The target was a bacterial protein of the Trm112 family, and the binder was a 230-residue antibody Fv. The site combined an N-terminal helix with neighbouring loops, presenting hydrophobic side chains alongside several acidic ones. Every structure and binding outcome described here came from computational prediction, and none was measured.

Target sequence: MALQPWFAQLLVCPESKKPLIYFRDENFLFCPDSKLKYRIEDDIPVLLVDEAERLSDERVAELLAAAREQGLVS

Starting design: VH: EVQLLESGGGLVQPGGSLRLSCAASGFTFRRYIMSWVRQAPGKGLEWVSAIISGGGSTYYADSVKGRFTISRDNSKNTLYLQMNSLRAEDTAVYYCARVLKANLGSFDLWGRGTLVTVSS VL: QSVLTQPPSVSAAPGQKVTISCSGSSSKSKDALISWYQQLPGTAPKLLIYDNNKRPSGIPDRFSGSKSGTSATLGITGLQTGDEADYYCGTFDISLRVVVFGGGTKLTVL

Co-folded model of the target and the binder:
């Protein structure tokens, strides 16, 4: 089940303390600043740095481009 | 057995401080959003605070902002509430509660509570 | 600020049905999700209903919930003397970003 948009807007990255970008269709949370991807498991956001996927700079650029295309960022 | 057990309640003077603990067992504590809910004697339920699984996001009722601090130690499966500048109106049973998935208004597991009395 | 209003008390005989209402500014959003709790005397609250109408495992189907517009309702059928308790509704108020509870309803089974 996808997160409610208002709830996703409350979430911050535990490492950077910056807002997270929620990719609803793929159902994950992304922090461009820390280069971390957080999964959602059983409808619970797993906001744990040690369980997050650390992303390459190339992957971060791809996700930022996707976020702009989807209107998730300005 | 899935359970929450609060401790640290007691009698304290106005302006004093108290730290509550909540020991969790039987579930993957570090994955859950946790909350404190209180109930003054003879009164209804009042939400106090919540903390996201990683501890990066915390939320407070207006009545406790600036005085109470919620925290967690995921390695000890323990939730905390640091209460400073206590007032008579903070007198209540304090419940540790687990948030149902990402539904911030739903609490599917409750402890038995710990009584905090703020009195001269 | 925003509150959820419940009747202070309701009563009915064993075997009958009762409903408890919950409404207020915190339930007005179409995205608001109402939970219901039972609190037996001297005990912690217990979740009866979440997401307006869903029952956790172990809650019998004689407990039901619904939400129509800005008003939510808890229904209890086949009343038993053991149902005598305080009942609370609760929700996350999206605009205020806080959790709120109704004032509670004392159910008396006569």
């Amino acid at each position: 089940m996808a997160l409610q948009p208002w709830f996703a807007q409350l979430l911050v990255c535990p490492e950077s303390k910056k807002p997270l970008i929620y990719f609803r269709d793929e159902n994950f949370l992304f922090c461009p600043d820390s280069k971390l991807k957080y999964r959602i498991e059983d409808d619970i956001p797993v906001l744990l740095v040690d369980e997050a996927e650390r992303l390459s700079d190339e992957r971060v650029a791809e996700l930022l481009a996707a976020a702009r295309e989807q209107g998730l960022v300005s | 057995e899935v359970q929450l057990l609060e401790s640290g309640g007691g009698l304290v003077q106005p302006g004093g401080s108290l730290r509550l603990s909540c020991a969790a067992s039987g579930f993957t504590f570090r994955r859950y959003i946790m909350s404190w809910v209180r109930q003054a004697p003879g009164k209804g339920l009042e939400w106090v605070s919540a903390i996201i699984s990683g501890g990066g996001s915390t939320y407070y009722a207006d009545s406790v902002k600036g005085r109470f601090t919620i925290s967690r130690d995921n390695s000890k499966n323990t939730l905390y509430l640091q209460m400073n500048s206590l007032r008579a109106e903070d007198t209540a049973v304090y419940y540790c509660a687990r948030v149902l998935k990402a539904n911030l208004g739903s609490f599917d597991l409750w402890g038995r509570g710990t009584l905090v009395t703020v009195s001269s | 600020q925003s509150v959820l209003t419940q009747p202070p008390s309701v009563s009915a005989a064993p075997g009958q049905k009762v409903t408890i209402s919950c409404s207020g500014s915190s339930s007005k959003s179409k995205d608001a999700l109402i939970s219901w709790y039972q609190q037996l005397p001297g005990t912690a609250p217990k979740l009866l209903i979440y997401d307006n109408n869903k029952r956790p495992s172990g809650i019998p189907d004689r407990f039901s919930g619904s939400k129509s517009g800005t008003s939510a309702t808890l229904g209890i059928t086949g009343l038993q003397t053991g149902d005598e308790a305080d009942y609370y509704c609760g929700t996350f108020d999206i605009s205020l970003r806080v959790v709120v509870f109704g004032g509670g309803t004392k159910l008396t089974v006569l």

Residues are numbered sequentially along each chain, without an antibody numbering scheme. In the starting model, CDR-H1 faced target I44, V46 and L48 and the charged residues around them, while CDR-H2 lay against target L10, L11, V12 and L47. CDR-H3 reached target F7, D43 and I44, and CDR-L3 covered target W6 and L10.

Round 1 tested VH S57Y + VL L33Q, and predicted binding got worse. In CDR-H2, VH S57 had hydrogen-bonded to the backbone of target V12, whereas the tyrosine packed against that residue. VH I52 also lost target L11, and VH Y59 lost its hydrogen bond to the target L10 backbone. VL position 33, in CDR-L1, made no steady contact in either form. The rigid ring may have crowded its neighbours, although the two mutations could not be separated. Neither was kept.

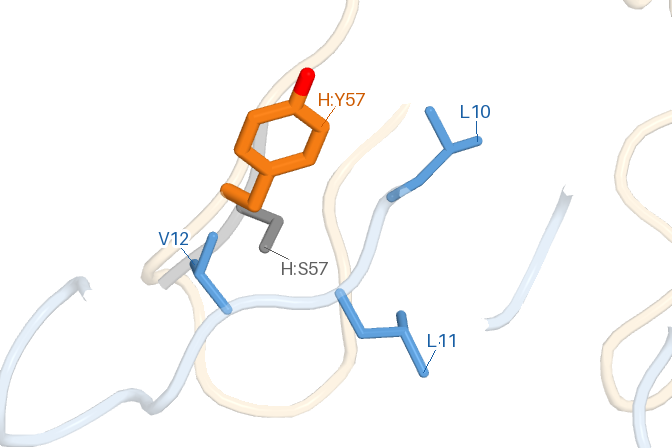
VH S57Y is shown with target L10, L11 and V12, with the old side chain in gray, the new one in orange and target residues in blue. In every panel, a dashed line is a polar contact in that particular model; the text counts only contacts that most of the models share.

In round 2, VH S57M left predicted binding about where it was. The methionine gave up the serine's hydrogen bond and packed against target L11 and V12, but VH I52 lost target L11 and VH Y59 lost its packing on target L10. Gains and losses seemed to cancel, and the starting design stayed in place.

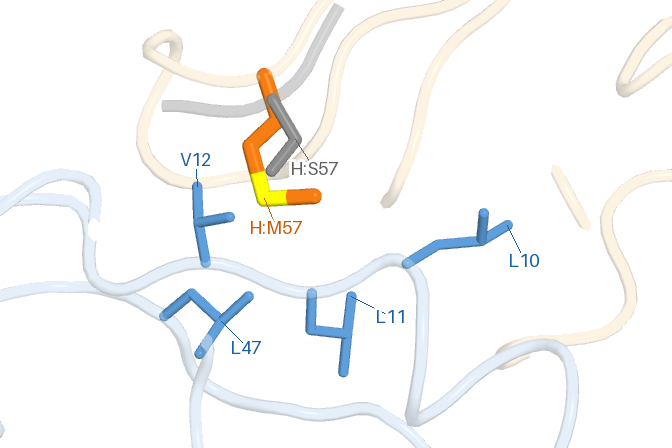
VH S57M is shown with target L10, L11, V12 and L47.

Once VH R31I was introduced in round 3, the modelled interaction strengthened. The CDR-H1 arginine had formed salt bridges with target E41 and E51 and packed on target V46, but it also sat near the like charge of target R39. Isoleucine kept V46 and added target I44. Nonpolar packing and relief from repulsion apparently outweighed the lost salt bridges, including one between VH R30 and target D50. This became the best design so far.

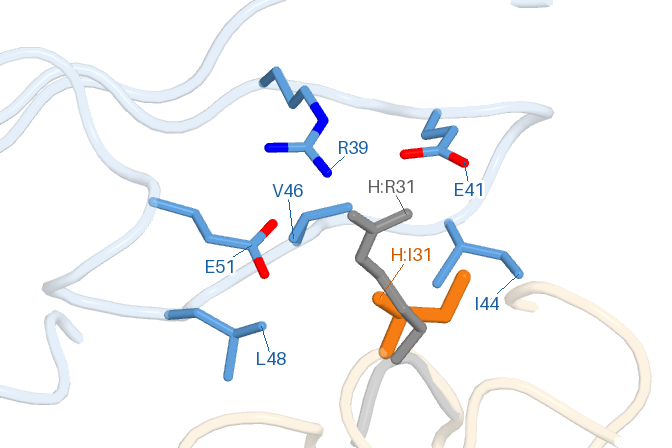
VH R31I is shown with target R39, E41, I44, V46, L48 and E51.

Round 4 brought VH A102S, which made no real difference to predicted binding. This CDR-H3 residue packed on target F7 as either alanine or serine, and the serine added a hydrogen bond to the target D43 backbone. That bond may only have repaid the cost of taking a hydroxyl out of water. The alanine was retained.

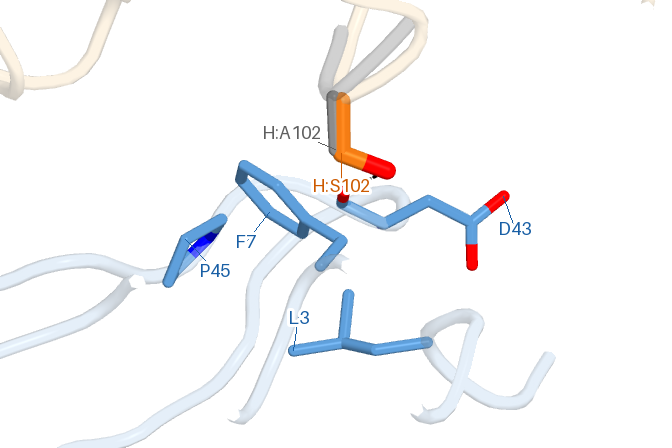
VH A102S is shown with target L3, F7, D43 and P45.

When it came to VH I31L + VL R97E in round 5, predicted binding got far worse. VH L31 held target V46 but lost target I44, which the isoleucine had reached. In CDR-L3, VL position 97 still packed on target L10, though with its charge reversed. A poorer fit in CDR-H1 or an extra negative charge near an acidic target could have contributed, but the contacts did not explain so large a drop or assign it to either mutation. Both were dropped.

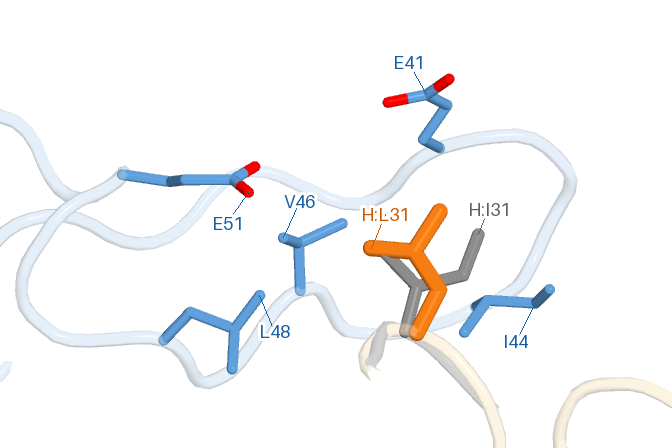
VH I31L is shown with target E41, I44, V46, L48 and E51.

Round 6, VH R30F + VH I52Y, pushed predicted binding sharply downward. Beforehand, VH R30 in CDR-H1 had packed on target L48 and formed a salt bridge with target E51, while VH I52 in CDR-H2 had packed on target F7 and L47. The mutant could not be placed on the target with confidence, so its contacts were unknown. Lost charge pairing and added bulk were both plausible causes, and the pair was discarded.

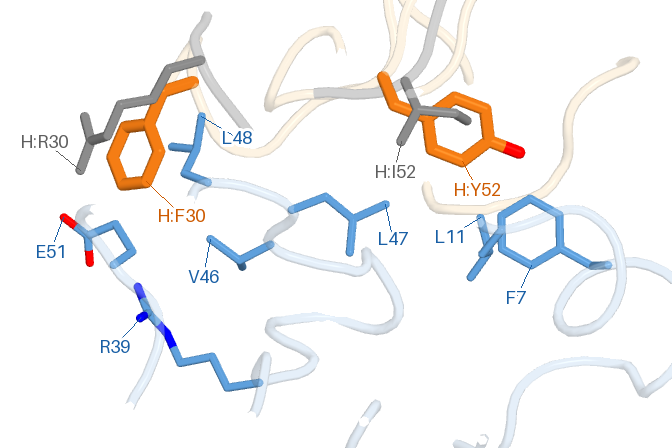
VH I52Y and VH R30F are shown with target F7, L11, R39, V46, L47, L48 and E51.

With VH I31K in round 7, the modelled interaction weakened. Lysine packed against target E41 and formed a salt bridge with it, but abandoned target I44 and V46. VH K101 lost its packing on I44 too. Like the arginine result, this suggested that covering the hydrophobic patch was worth more at VH position 31 than pairing with nearby acids. The isoleucine stayed.

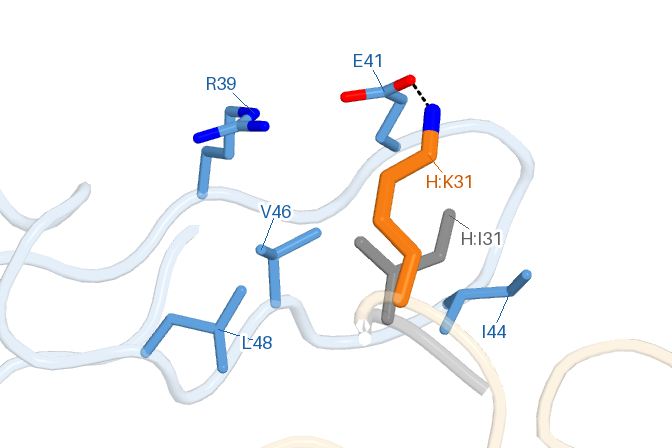
VH I31K is shown with target R39, E41, I44, V46 and L48.

Round 8 returned to VH S57M, now alongside VH I31, and predicted binding improved. In this background the serine only grazed target L10 and V12, while methionine packed against target L11 and V12. VH K101 lost its packing on target I44. The difference from round 2 may have been that the serine no longer had a hydrogen bond to give up. VH R31I + S57M became the best design so far.

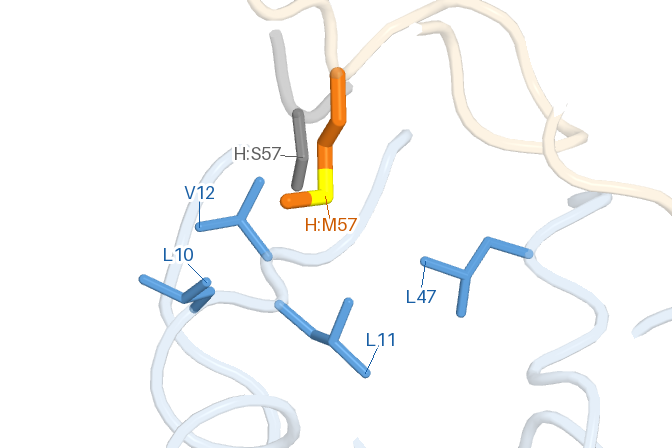
VH S57M is shown in the VH I31 background with target L10, L11, V12 and L47.

In round 9, VH R30E sent predicted binding downward. The arginine had packed on target L48 and E51 and formed a salt bridge with E51, despite lying close to target R39. Glutamate kept L48 but put a negative charge beside E51. Turning that attraction into repulsion was the likely cost, and the mutation was not kept.

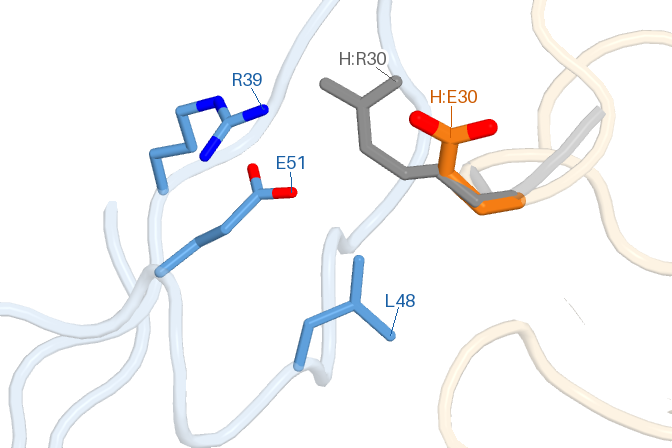
VH R30E is shown with target R39, L48 and E51.

Once VH G54T was introduced in round 10, the predicted interaction weakened. This CDR-H2 glycine had made a backbone-to-backbone hydrogen bond with target L47, whereas threonine made no steady contact. VH I52 and S53 also lost their contacts with L47, and VH L104 lost target W6. New contacts formed, from VH I33 to target F7, VH G55 to target K17 and VH M57 to target L47, but evidently did not compensate. Glycine can adopt backbone angles that other residues resist, which may have been needed here, and it was retained.

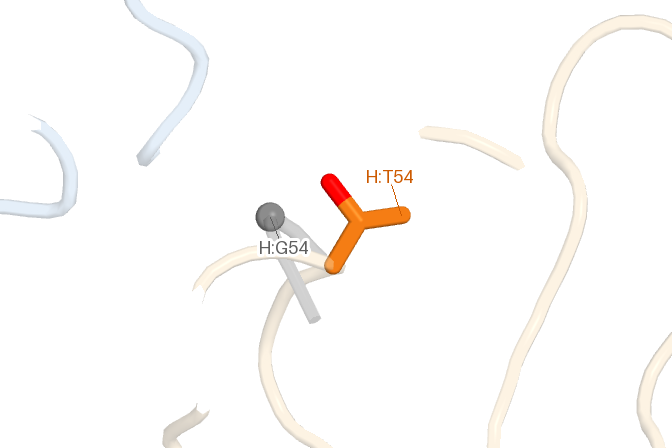
VH G54T is shown with the old binder laid onto the new pose, and no target residue is close enough to be drawn.

For VH A102S + VH L104T in round 11, predicted binding got much worse. In CDR-H3, VH A102 had packed on target F7, and VH L104 on target W6 and F7. No reliable arrangement of the mutant complex emerged. Since A102S had been tolerated in an earlier background, suspicion fell on placing a polar threonine against those aromatic rings, but L104T was not tested alone. Neither mutation was carried forward.

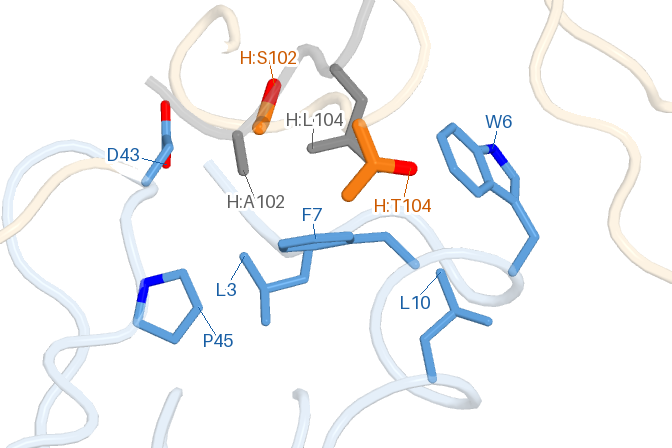
VH A102S and VH L104T are shown with target L3, W6, F7, L10, D43 and P45.

Round 12, VH L104P, moved predicted binding neither way to any real extent. Proline packed on target W6 and F7 as leucine had. Elsewhere, VL F92 gained target L10 and VH I52 lost target F7. A compact nonpolar ring seemed an adequate partner for the aromatics, but it offered no advantage and the leucine stayed.

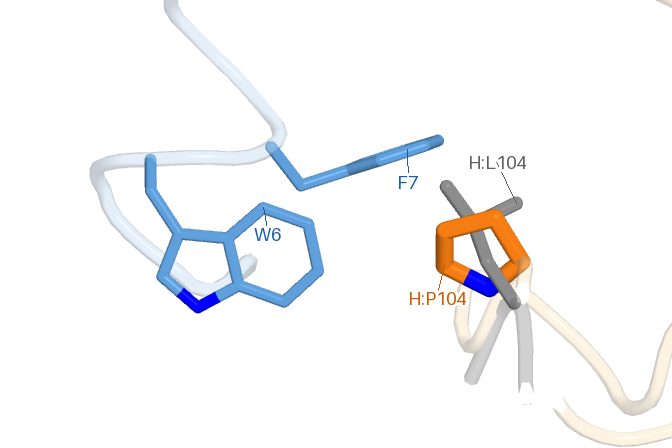
VH L104P is shown with target W6 and F7.

After VH Y32I + VH M57Y in round 13, the modelled interaction was weaker. The CDR-H1 tyrosine had packed on target I44, which isoleucine only brushed. VH Y57 packed on target L10 in place of the methionine's L11 and V12. VH S53 gained target L48 and VH K101 gained a salt bridge with target D42, but packing was lost between VH R30 and target E51, VH I31 and target I44, and VH K101 and target D43. Poorer coverage of either hydrophobic patch could have been responsible, and both mutations were dropped.

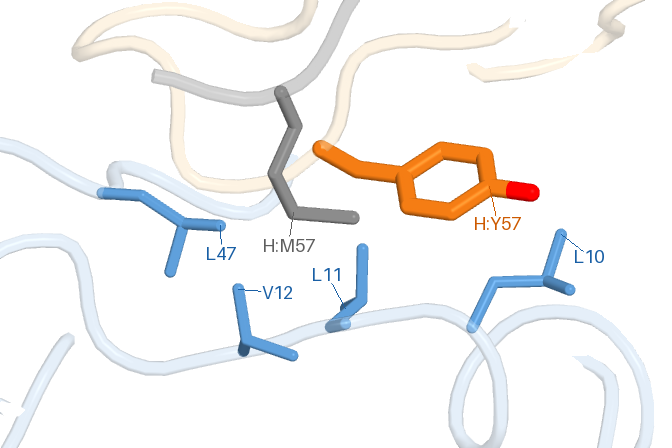
VH M57Y is shown with target L10, L11, V12 and L47.

With VH R30H in round 14, predicted binding got worse. Histidine still packed on target L48, but made a hydrogen bond to target E51 where arginine had made a salt bridge. Being shorter and mostly uncharged, it was probably a poorer partner for the carboxylate. Together with round 9, this pointed to a need for positive charge, and the arginine stayed.

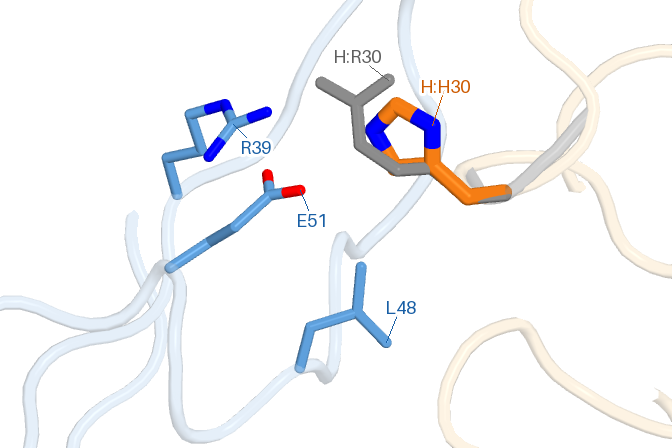
VH R30H is shown with target R39, L48 and E51.

Round 15, VH G56L + VH Y59F, pushed predicted binding upward. Both positions lay in CDR-H2. The glycine had made no steady contact, while leucine reached target P14 and K17. The tyrosine had only skimmed target L10, while phenylalanine packed against it. Both mutations plausibly buried more nonpolar surface, and their shares could not be separated. They joined VH R31I + S57M in the best design so far.

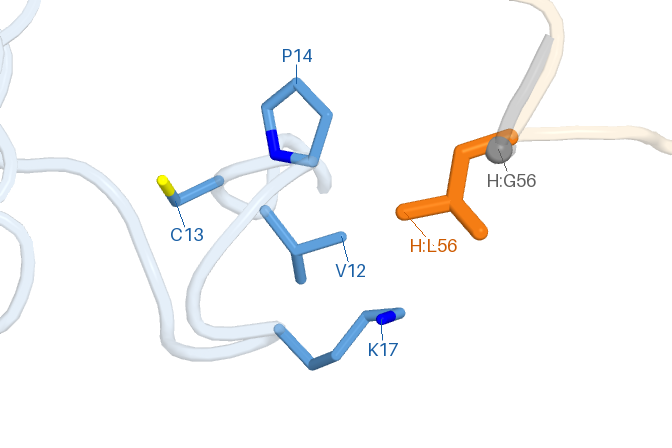
VH G56L is shown with target V12, C13, P14 and K17.

Once VH G54P was introduced in round 16, the modelled interaction weakened. The glycine by then only lightly touched target L47 and L48, and proline made no steady contact. As in round 10, VH I52 lost target L47, while VH I33 gained target F7 and VH M57 gained L47. This similar rearrangement suggested that glycine mattered for the shape of the loop even when it made little contact itself. It was retained.

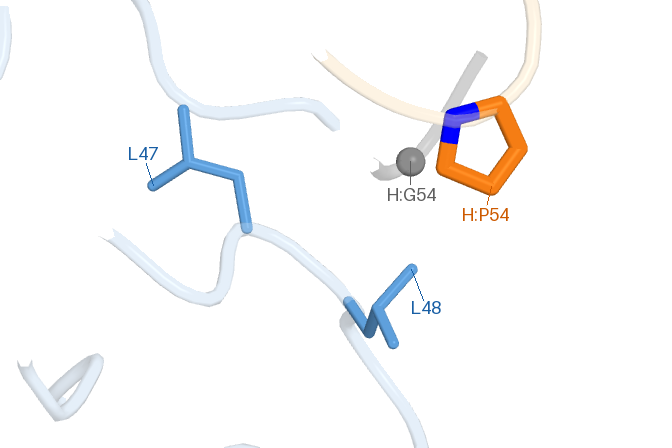
VH G54P is shown with target L47 and L48.

In round 17, VH M57V made predicted binding worse. Methionine had packed across target L10, L11 and V12, whereas valine made only glancing contact with L10 and V12. Hydrophobicity alone did not appear to be enough, since the short side chain lacked the reach. The methionine stayed.

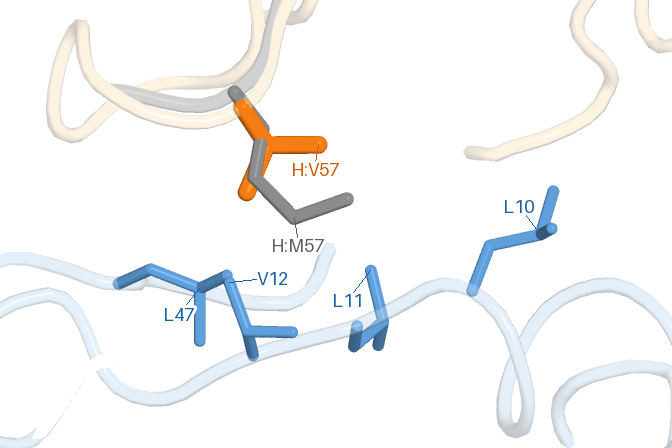
VH M57V is shown with target L10, L11, V12 and L47.

Round 18, VH I52F, left predicted binding essentially unchanged. Phenylalanine kept the isoleucine's contact with target F7 and exchanged target L47 for L11, apparently an even trade. An aromatic ring could therefore fit here, at least in this background, so bulk alone was an unlikely explanation for round 6. The mutation was not adopted.

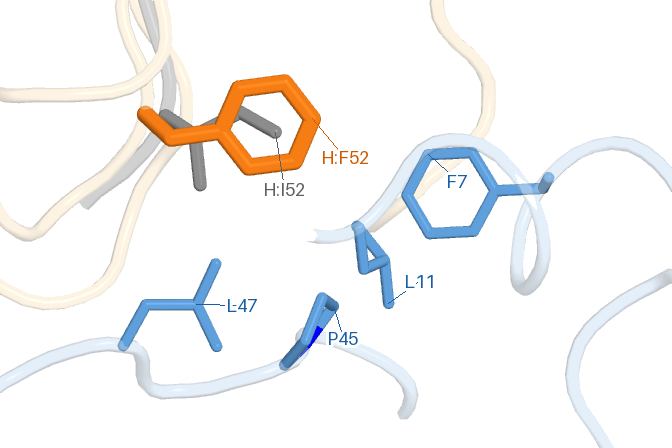
VH I52F is shown with target F7, L11, P45 and L47.

The best design overall came from round 15 and carried VH R31I + G56L + S57M + Y59F, with VL unchanged. It was predicted to bind far better than the starting design, and its interface was modelled with confidence.

Final design: VH: EVQLLESGGGLVQPGGSLRLSCAASGFTFRIYIMSWVRQAPGKGLEWVSAIISGGLMTFYADSVKGRFTISRDNSKNTLYLQMNSLRAEDTAVYYCARVLKANLGSFDLWGRGTLVTVSS VL: QSVLTQPPSVSAAPGQKVTISCSGSSSKSKDALISWYQQLPGTAPKLLIYDNNKRPSGIPDRFSGSKSGTSATLGITGLQTGDEADYYCGTFDISLRVVVFGGGTKLTVL

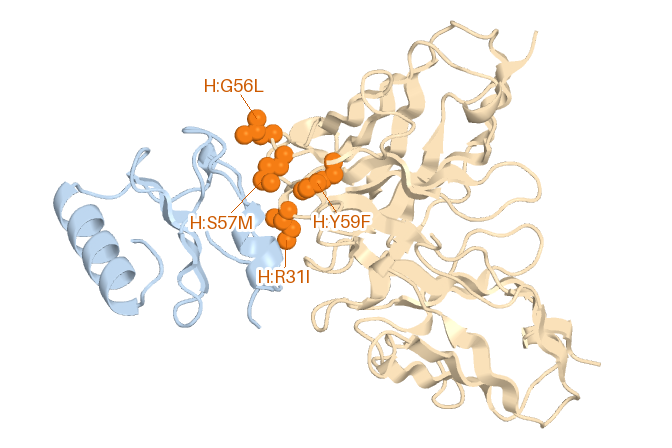
The whole final complex is shown with the target in pale blue, the binder in pale orange and the side chains that differ from the start as orange spheres.

Against this target, the predictions favored broad hydrophobic coverage with a few well-placed charges. Target I44 and V46 were best served by isoleucine at VH 31, with VH Y32 also on I44. Target L10, L11 and V12 suited a long, flexible methionine at VH 57. Leucine at VH 56 and phenylalanine at VH 59, favored as a pair, extended the packing to target P14 and K17 and firmed it up on L10. Target W6 and F7 sat against mostly nonpolar partners: isoleucine or phenylalanine at VH 52, leucine or proline at VH 104, alanine at VH 102, and VL F92 and I94.

Among the polar contacts, the predictions favored arginine at VH 30 opposite target E51. The final model also retained VH K101 paired with target D43 and hydrogen bonds from VH S53 to the backbone of target P45 and L47, although neither position was mutated. The predictions argued against long positive side chains at VH 31, an acid or histidine at VH 30, a short side chain at VH 57, and replacing the glycine at VH 54. Tyrosine at VH 52 or 57, leucine at VH 31, isoleucine at VH 32, threonine at VH 104, phenylalanine at VH 30, glutamine at VL 33 and glutamate at VL 97 appeared only in unfavorable pairs, so the case against each was less certain.